# Editing a minibinder against an archease domain

The target is a bacterial archease domain-containing protein.

Target sequence: MANKSYEILDHPSDVRVRVFGDTKEELFSNAMRGMNEVLKSVSLKKAVNQRVVVNSFDLNALLVDFLSEVLYLSQVNKEIYTDIKFNKFSDKELEGELIGNTIESFAEDIKAVTYHDLKIEKKDGLYEATILFDI

Starting minibinder: MKKIKNLNKNQLFLLFNHEYRKLRREIENLPFEEKEKRVYKFLKEFEEETGLDIKIIKKEGNDIYVELDGYYRVLDIEDLYFSRDLR

This is the structural model for those sequences.
Amino acid sequence: MANKSYEILDHPSDVRVRVFGDTKEELFSNAMRGMNEVLKSVSLKKAVNQRVVVNSFDLNALLVDFLSEVLYLSQVNKEIYTDIKFNKFSDKELEGELIGNTIESFAEDIKAVTYHDLKIEKKDGLYEATILFDI
Amino acid sequence: MKKIKNLNKNQLFLLFNHEYRKLRREIENLPFEEKEKRVYKFLKEFEEETGLDIKIIKKEGNDIYVELDGYYRVLDIEDLYFSRDLR
Repeated sequence: MANKSYEILDHPSDVRVRVFGDTKEELFSNAMRGMNEVLKSVSLKKAVNQRVVVNSFDLNALLVDFLSEVLYLSQVNKEIYTDIKFNKFSDKELEGELIGNTIESFAEDIKAVTYHDLKIEKKDGLYEATILFDI
Repeated sequence: MKKIKNLNKNQLFLLFNHEYRKLRREIENLPFEEKEKRVYKFLKEFEEETGLDIKIIKKEGNDIYVELDGYYRVLDIEDLYFSRDLR
């Protein structure tokens, strides 16, 4: 490198979040919480619930579609969801009650939840996935 | 489609993604030509309903390349998994 003091690289317009869970349901819950950290919200402490129903083609797609639905609901309702009570969960569908609070604002935007290199794996009894968010 | 007013640009993109996911599930079992018609109809209706500027750039196999108010998206009519830019 010939005498360069610094170089501003083109930013990736994305953030990756690695999540873990003892079960598939816990993996999904923790993915939602990880997405919340990207959004950086300020809670108003008014409790809310929202029903969520997602159908998809396999577990990887289900995770993306779940997070996409949660993100959508968060944005249009100005709410953040910190927990979910699942009523139905399989590799192709889920149904549950999102539990959260109203918010004042989000400090960051997410444009999309992506499928990029997404693979849900189980290692030593622990589910793991890395989700890429398009910022 | 719900009546959505006063959404900012990012919320419109998220609404677009939401409604497109629903559409793909609804048309999953249709012949390709019918899926294609439904996707073009969806693009027109979404633009009319929301005012989001939607330009169809090109069609390449199963992919429709669109520009949503300056932002580039690829809509895969058949494939459930899409990469952001390459196949």

Every structure and binding outcome here comes from prediction, and nothing has been measured.

## The binder's second helix and its surroundings

The first trial, Leu15Asn/Arg21Gln, gives a variant predicted to bind less tightly than the starting design, which remains the incumbent, the best design so far. The binder's Leu15 rests against the target's Tyr72, while Arg21 lies along the target's Ser68 and forms salt bridges with Asp65 and Glu69. The variant cannot be placed reliably on the target. Giving up a hydrophobic contact and a complementary charge is a plausible cause, though the two losses cannot be separated.

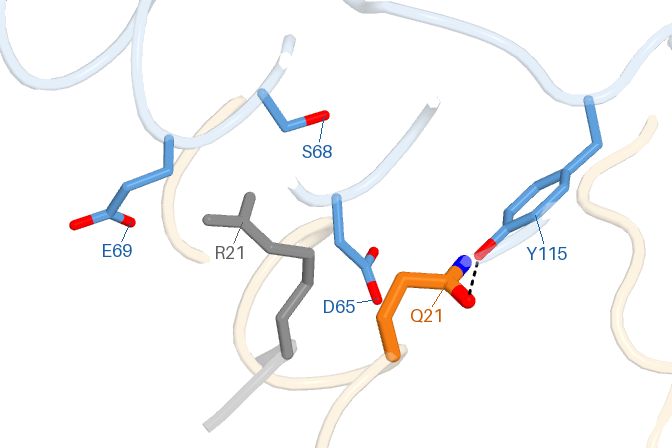
Arg21Gln near the target's Asp65, Ser68 and Glu69, with the old side chain gray, the new one orange and target residues blue. Only one of the repeated predictions is pictured each time, with dashes for its possible hydrogen bonds; the text follows the consensus of the predictions, so the two can differ.

Asn10Phe/Tyr71Glu/Leu80Gly/Arg84Lys yields a binder expected to grip about as firmly as the incumbent, so it is set aside. Phe10 keeps the contact with the target's Asp109 and adds Lys111, and Glu71 replaces tyrosine's packing against that lysine with a salt bridge. Meanwhile, Gly80 hardly reaches the target's Phe57, and the binder's Asn17 loses its hydrogen bond to the Lys111 backbone. Position 84 stays disengaged. Gains and losses may simply cancel.

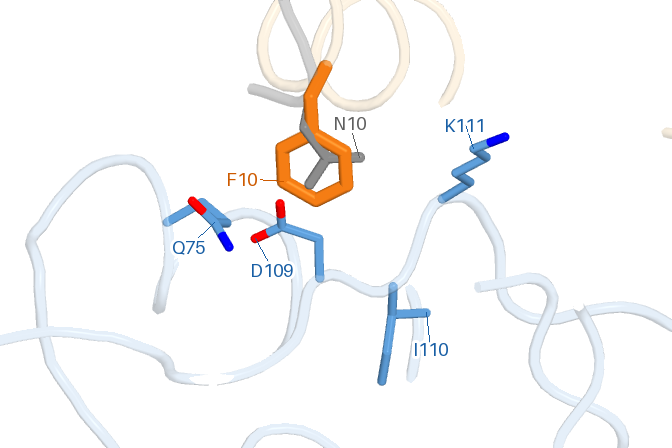
Asn10Phe beside the target's Gln75, Asp109, Ile110 and Lys111.

His18Arg is predicted to make the binder more potent, and this variant becomes the incumbent. Histidine hydrogen-bonds to the target's Glu69 and leans on Tyr72. Arginine keeps the tyrosine contact, lies against Glu69 and forms a salt bridge with it. As the only edit, it earns the credit, probably because a long, reliably positive side chain suits an acid next to an aromatic ring.

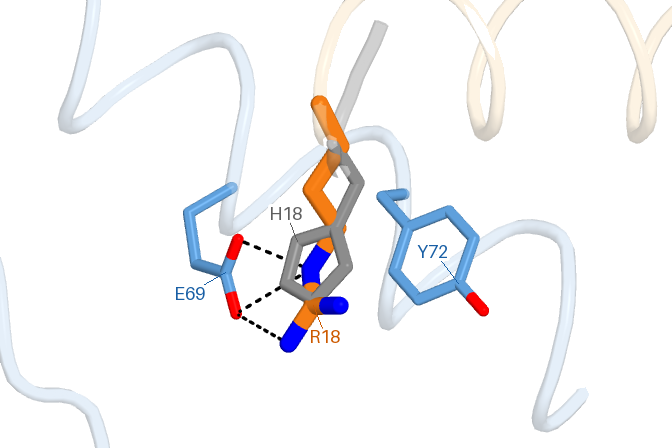
His18Arg with the target's Glu69 and Tyr72.

## The binder's tail, the acidic patch and the target's Phe57 loop

Computed binding strength for Asp85Pro seems level with the incumbent's, and the edit is not kept. Aspartate in the binder's tail has no stable partner, whereas proline settles against the target's His116. An added contact does not necessarily improve a design.

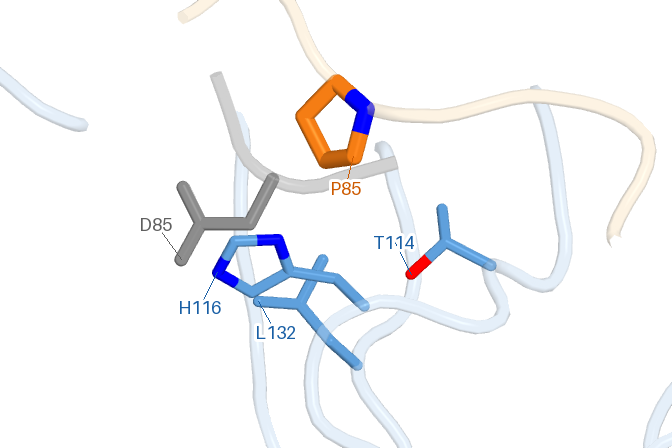
Asp85Pro near the target's Thr114, His116 and Leu132, with the old binder laid onto the new pose.

The Leu15Met/Arg21Gly/Glu28Arg/Leu80Phe variant is modelled as binding less tightly than the incumbent. Met15 and Arg28 preserve contacts with the target's Tyr72 and Phe57 respectively, and Phe80 reaches beyond Phe57 to Ala61 and Tyr115. Gly21, however, gives up the salt bridge to the target's Asp65, and the binder shifts position. Glycine also tends to destabilize helices, making that edit the leading suspect.

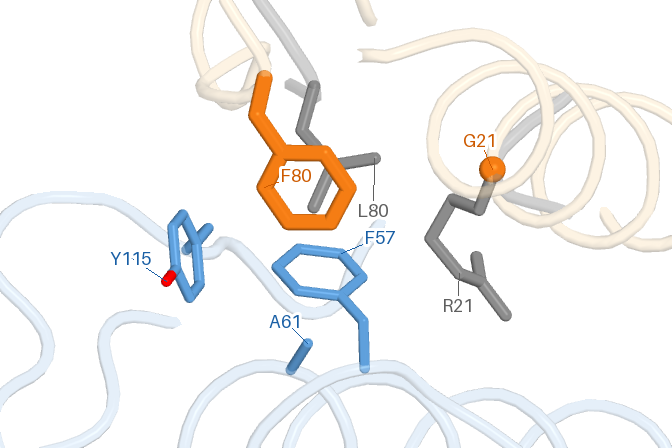
Leu80Phe and Arg21Gly with the target's Phe57, Ala61 and Tyr115, the old binder overlaid on the new pose.

Leu7Met/Asn10Gly/Arg21Glu/Ser83Ala yields a binder predicted to grip far less firmly. In the incumbent, Leu7 and Ser83 make little or no contact, Asn10 meets the target's Asp109 and hydrogen-bonds to the Ile110 backbone, and Arg21 pairs with the target's Asp65. The variant has no trustworthy placement to inspect, but a glutamate facing that aspartate would be expected to repel it.

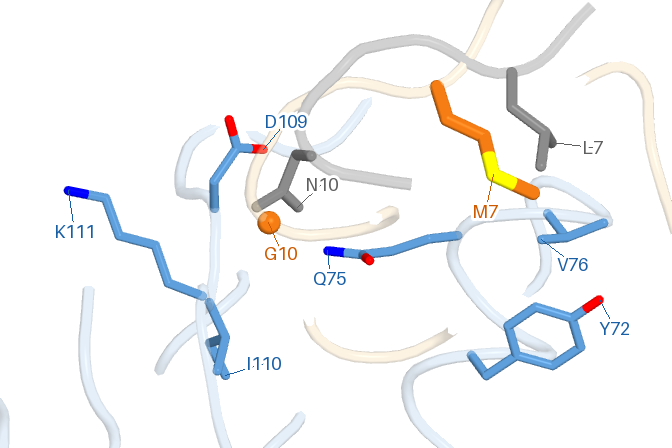
Asn10Gly and Leu7Met with the target's Tyr72, Gln75, Val76, Asp109 and Ile110.

Arg25Leu/Asp79Arg renders the binder more potent in the prediction, and both edits carry forward. On the second helix, Arg25 has a salt bridge to the target's Asp65 and a hydrogen bond to the Asn55 backbone. Leucine gives up both and nestles against Asn55, Ser56 and Phe57. Binder loop position 79 has no lasting contact either way, while Arg84 gains one with the target's Asp134. Leucine may fit this surface better, or removing Asp79 may help near an acidic target face.

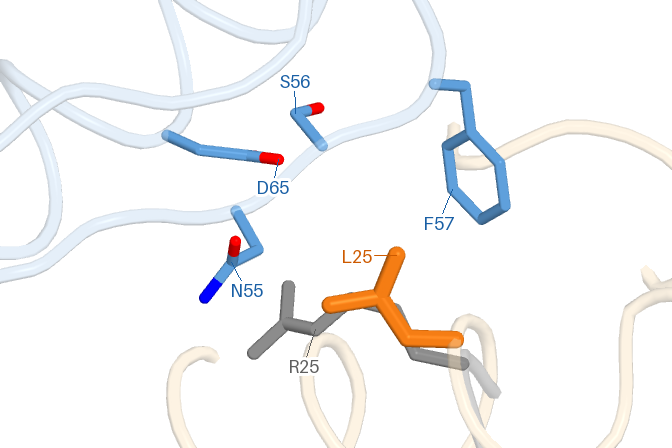
Arg25Leu beside the target's Asn55, Ser56, Phe57 and Asp65.

## Around the target's Asp109 and Asp134

Predicted binding strength for Asn10Leu/Phe82Val is about level with the incumbent's, which stays in place. Near the start of the second helix, Leu10 extends asparagine's contact with the target's Asp109 to Gln75 and Lys111. Val82 loses phenylalanine's faint touch on the target's Thr114 and Tyr115.

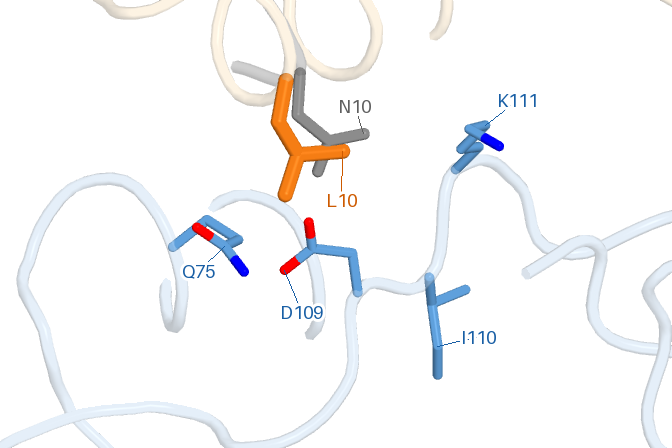
Asn10Leu with the target's Gln75, Asp109, Ile110 and Lys111.

The Lys2Leu/Asn10Leu/Arg84Phe/Leu86Arg variant is predicted to bind more tightly and becomes the incumbent. Leu10 makes the same contacts as in the previous trial, and position 2 stays off the interface. In the tail, Phe84 drops a salt bridge to the target's Asp134, while Arg86 gains one to Asp14. The binder's unedited Arg24 now pairs with the target's Asp65, and Arg21 touches the target's Ser68. Since Asn10Leu has already appeared in a tie, the tail edits may matter, but none is isolated.

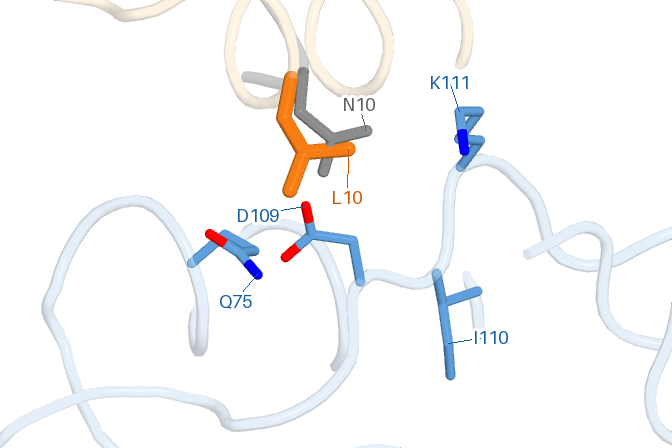
Asn10Leu in this variant, among the target's Gln75, Asp109, Ile110 and Lys111.

## The target's helix and neighboring strands

Leu10Ile/Arg21Phe/Arg79Gln/Tyr81Leu yields a binder expected to hold less firmly than the incumbent. Phe21 still covers the target's Asp65 and Ser68 and adds Tyr115, but it cannot replace arginine's salt bridge, here made with Glu69. Ile10 loses the target's Gln75 and Lys111, Leu81 loses Ala61, and position 79 remains unengaged. The result fits a need for positive charge at position 21, although the thinner packing could also be responsible.

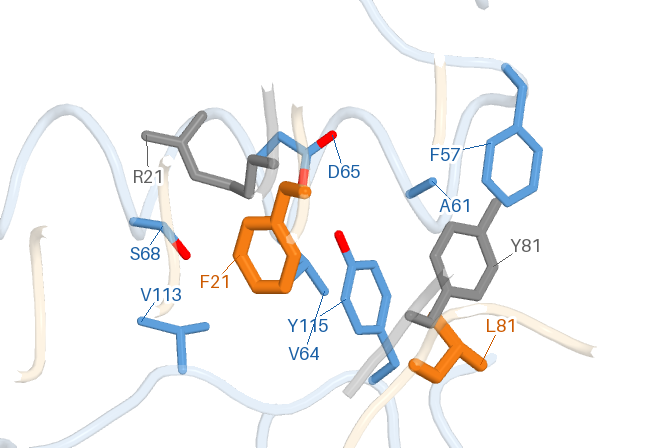
Arg21Phe and Tyr81Leu with the target's Phe57, Ala61, Asp65, Ser68 and Tyr115.

Arg24Lys/Arg73Tyr is predicted to leave the binder less potent. Arg24 lies against the target's Phe57 and pairs with Asp65, while Arg73, on the binder's third strand, pairs with the target's Asp134. Neither replacement maintains a contact. Lysine keeps the charge but lacks arginine's flat guanidinium group, so even this conservative swap may carry a cost.

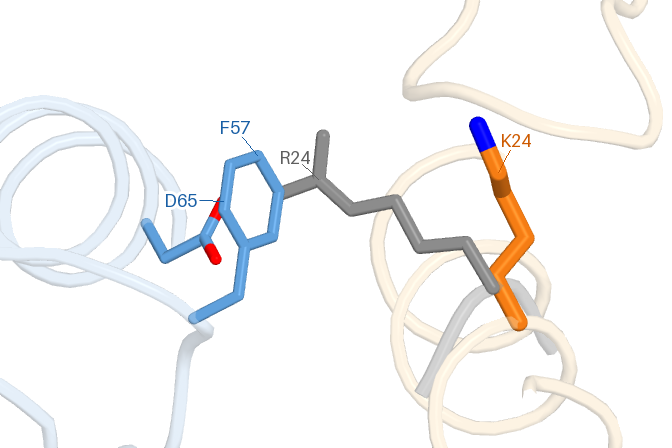
Arg24Lys beside the target's Phe57 and Asp65.

Computed binding strength for Leu14Phe/Arg73Asn is far lower than the incumbent's. The binder's Leu14 sits against the target's Leu71, Tyr72 and Gln75, and phenylalanine reaches Ile110 and Lys111 as well. Yet its helix neighbors let go: Leu10 loses the target's Gln75, Asn17 its hydrogen bond to Lys111, and Arg21 its contact with Ser68. The larger ring may wedge the helix away. Asn73 also forfeits the salt bridge to the target's Asp134, so both edits could contribute.

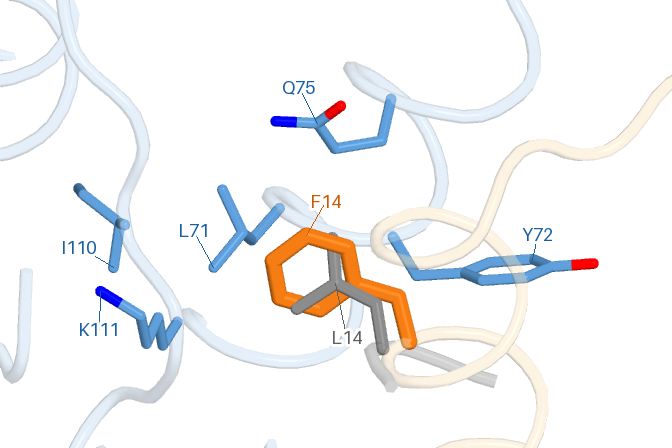
Leu14Phe among the target's Leu71, Tyr72, Gln75, Ile110 and Lys111.

## Along the target's Lys111

The Asn17Gln variant is modelled as binding about as tightly as the incumbent and is not adopted. Either amide hydrogen-bonds to the backbone of the target's Lys111, which may explain the tie. The longer glutamine also touches Ala112, while farther along the helix the binder's Leu25 loses the target's Phe57.

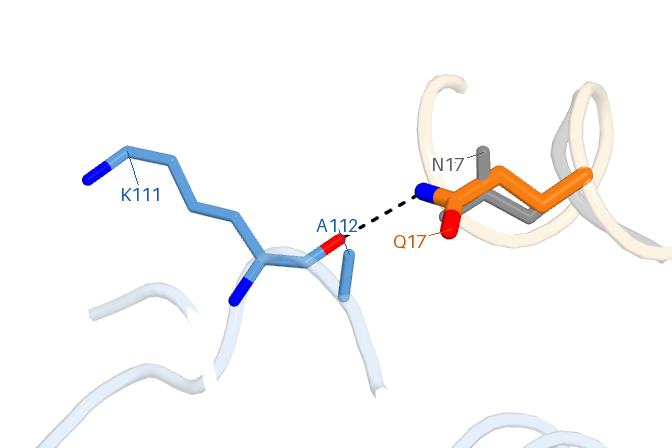
Asn17Gln with the target's Lys111 and Ala112.

Leu15Pro/Arg24Leu/Tyr71Asp/Phe84Ile yields a binder with a far weaker predicted grip. No dependable arrangement of the complex emerges, so only the old contacts offer clues. Leu15 meets the target's Tyr72, Arg24 its Phe57 and Asp65, and Tyr71 its Lys111, while Phe84 has no consistent partner. Proline probably distorts the main binding helix, and leucine cannot form Arg24's salt bridge.

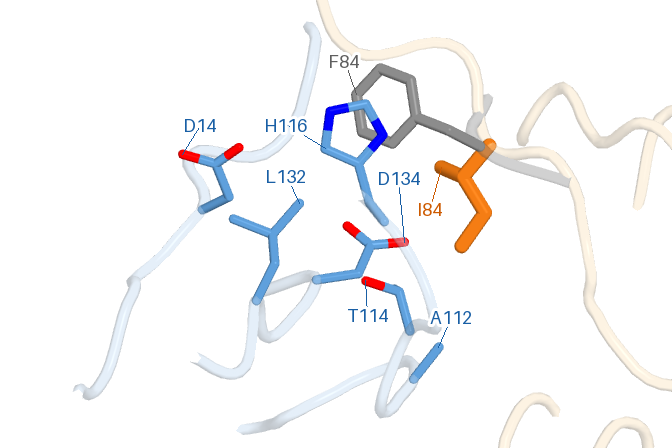
Phe84Ile near the target's Asp14, Thr114, His116 and Asp134.

Phe13Leu/Asn17Gln/Phe82Val is predicted to make the binder more potent, and all three edits join the incumbent. Leu13 rests against the target's Lys111, where phenylalanine has no stable contact. Gln17 only grazes Lys111 and Ala112 here, and position 82 skims the target's Tyr115 as before. The target's Phe57 exchanges the binder's Leu25 and Glu28 for Arg79. Asn17Gln and Phe82Val have each appeared in ties, which points toward Phe13Leu without proving that it acts alone.

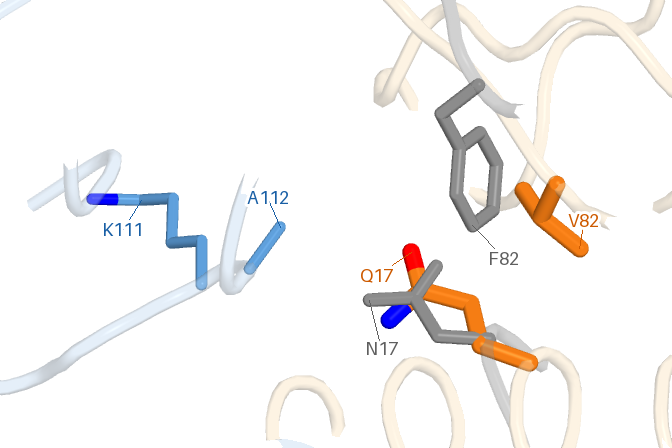
Asn17Gln and Phe82Val, shown with the target's Lys111 and Ala112.

## The two ends of the binder's second helix

Modelled binding strength for Arg24Met/Arg79Ile seems lower than the incumbent's. Met24 still touches the target's Phe57 but loses arginine's salt bridge to Asp65 and hydrogen bond to the Asn55 backbone. Ile79 releases Phe57. The binder shifts and picks up other contacts, including a salt bridge from its Arg21 to Asp65, but these apparently do not compensate.

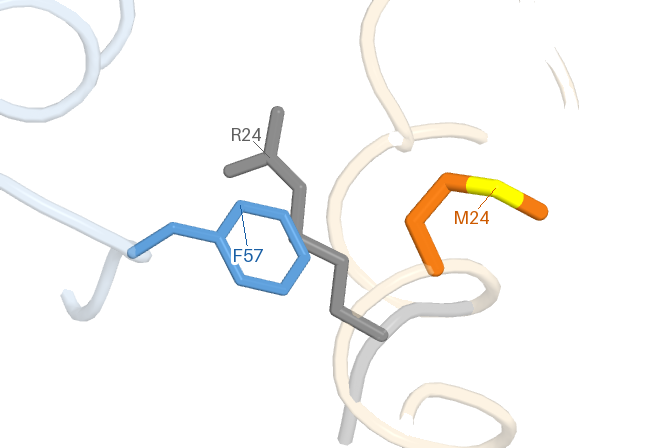
Arg24Met beside the target's Phe57, with the old binder superimposed on the new pose.

The Leu7Met/Val74Ala variant is predicted to bind more tightly and takes over as the incumbent. In the loop before the second helix, Leu7 just brushes the target's Val76, and methionine adds an equally light touch on Tyr72. Binder position 74, on the third strand, has no steady partner on the target in either form. These contacts do not explain the gain.

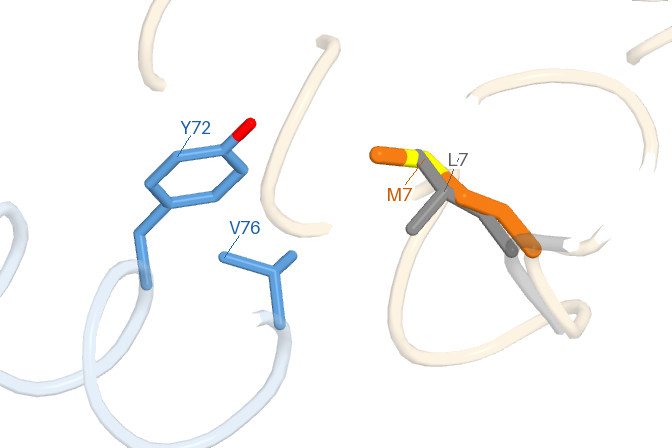
Leu7Met near the target's Tyr72 and Val76.

Asn8Thr/Arg24Lys yields a binder expected to grip less firmly, and the incumbent stands. Position 8 is off the interface before and after. This time Lys24 keeps both the contact with the target's Phe57 and the salt bridge to Asp65, but it loses the hydrogen bond to the Asn55 backbone. Contacts gained elsewhere do not rescue the variant. Both trials with lysine here suggest that arginine's shape and hydrogen bonding matter beyond its charge, though each includes another edit.

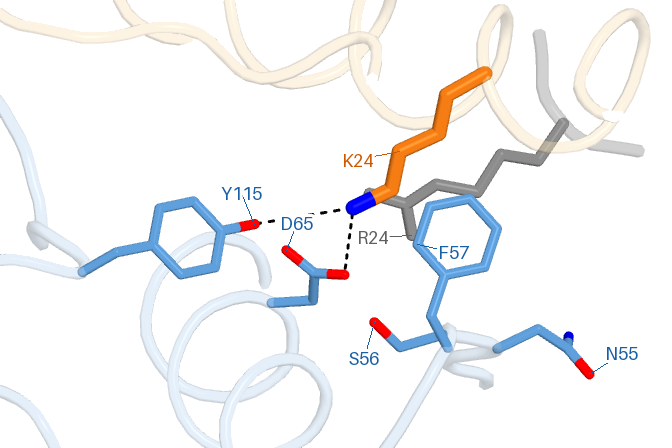
Arg24Lys with the target's Asn55, Ser56, Phe57, Asp65 and Tyr115.

## The whole interface

The best design is the one from the Leu7Met/Val74Ala trial, predicted to bind far better than the start. It carries Lys2Leu, Leu7Met, Asn10Leu, Phe13Leu, Asn17Gln, His18Arg, Arg25Leu, Val74Ala, Asp79Arg, Phe82Val, Arg84Phe and Leu86Arg.

Final sequence: MLKIKNMNKLQLLLLFQREYRKLRLEIENLPFEEKEKRVYKFLKEFEEETGLDIKIIKKEGNDIYVELDGYYRALDIERLYVSFDRR

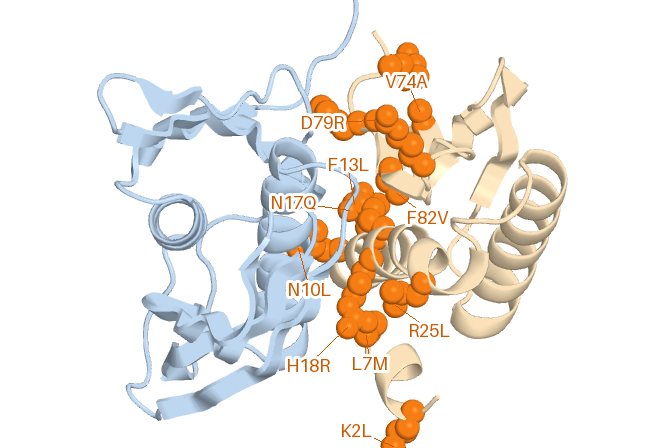
The final complex, with the target pale blue, the binder pale orange and side chains that differ from the start as orange spheres.

The predictions favor a helix that presents arginines to the target's acidic patch. The binder's Arg18 and Arg21 pair with the target's Glu69, while Arg24 pairs with Asp65 and also engages Phe57 and the Asn55 backbone. Arg18 has the cleanest support, coming from a lone edit, and every variant that replaces Arg21 or Arg24 fares worse. Arginine is not needed everywhere, since position 25 accepts leucine.

Toward the start of that helix, the favored side chains are medium-sized and hydrophobic. Leucines at binder positions 10, 13, 14 and 15 cover the target's Leu71, Tyr72, Gln75, Asp109 and Lys111, and either amide at position 17 can bond to the Lys111 backbone. From the binder's strands, Arg73 pairs with the target's Asp134, Tyr71 lies against Lys111, and Tyr81 meets Phe57 and Tyr115. In the final model, the binder's loops add Arg79 against the target's Phe57, Phe84 against Thr114 and Asp134, and Asp85 against His116.

The predictions argue against removing or reversing the charge at position 21, substituting even lysine at 24, or giving up Arg73. They also caution against a bulky ring at 14 and against glycine or proline in the binding helix. All of these warnings are inferred from combined edits, and they are firmest where different substitutions at one position point the same way.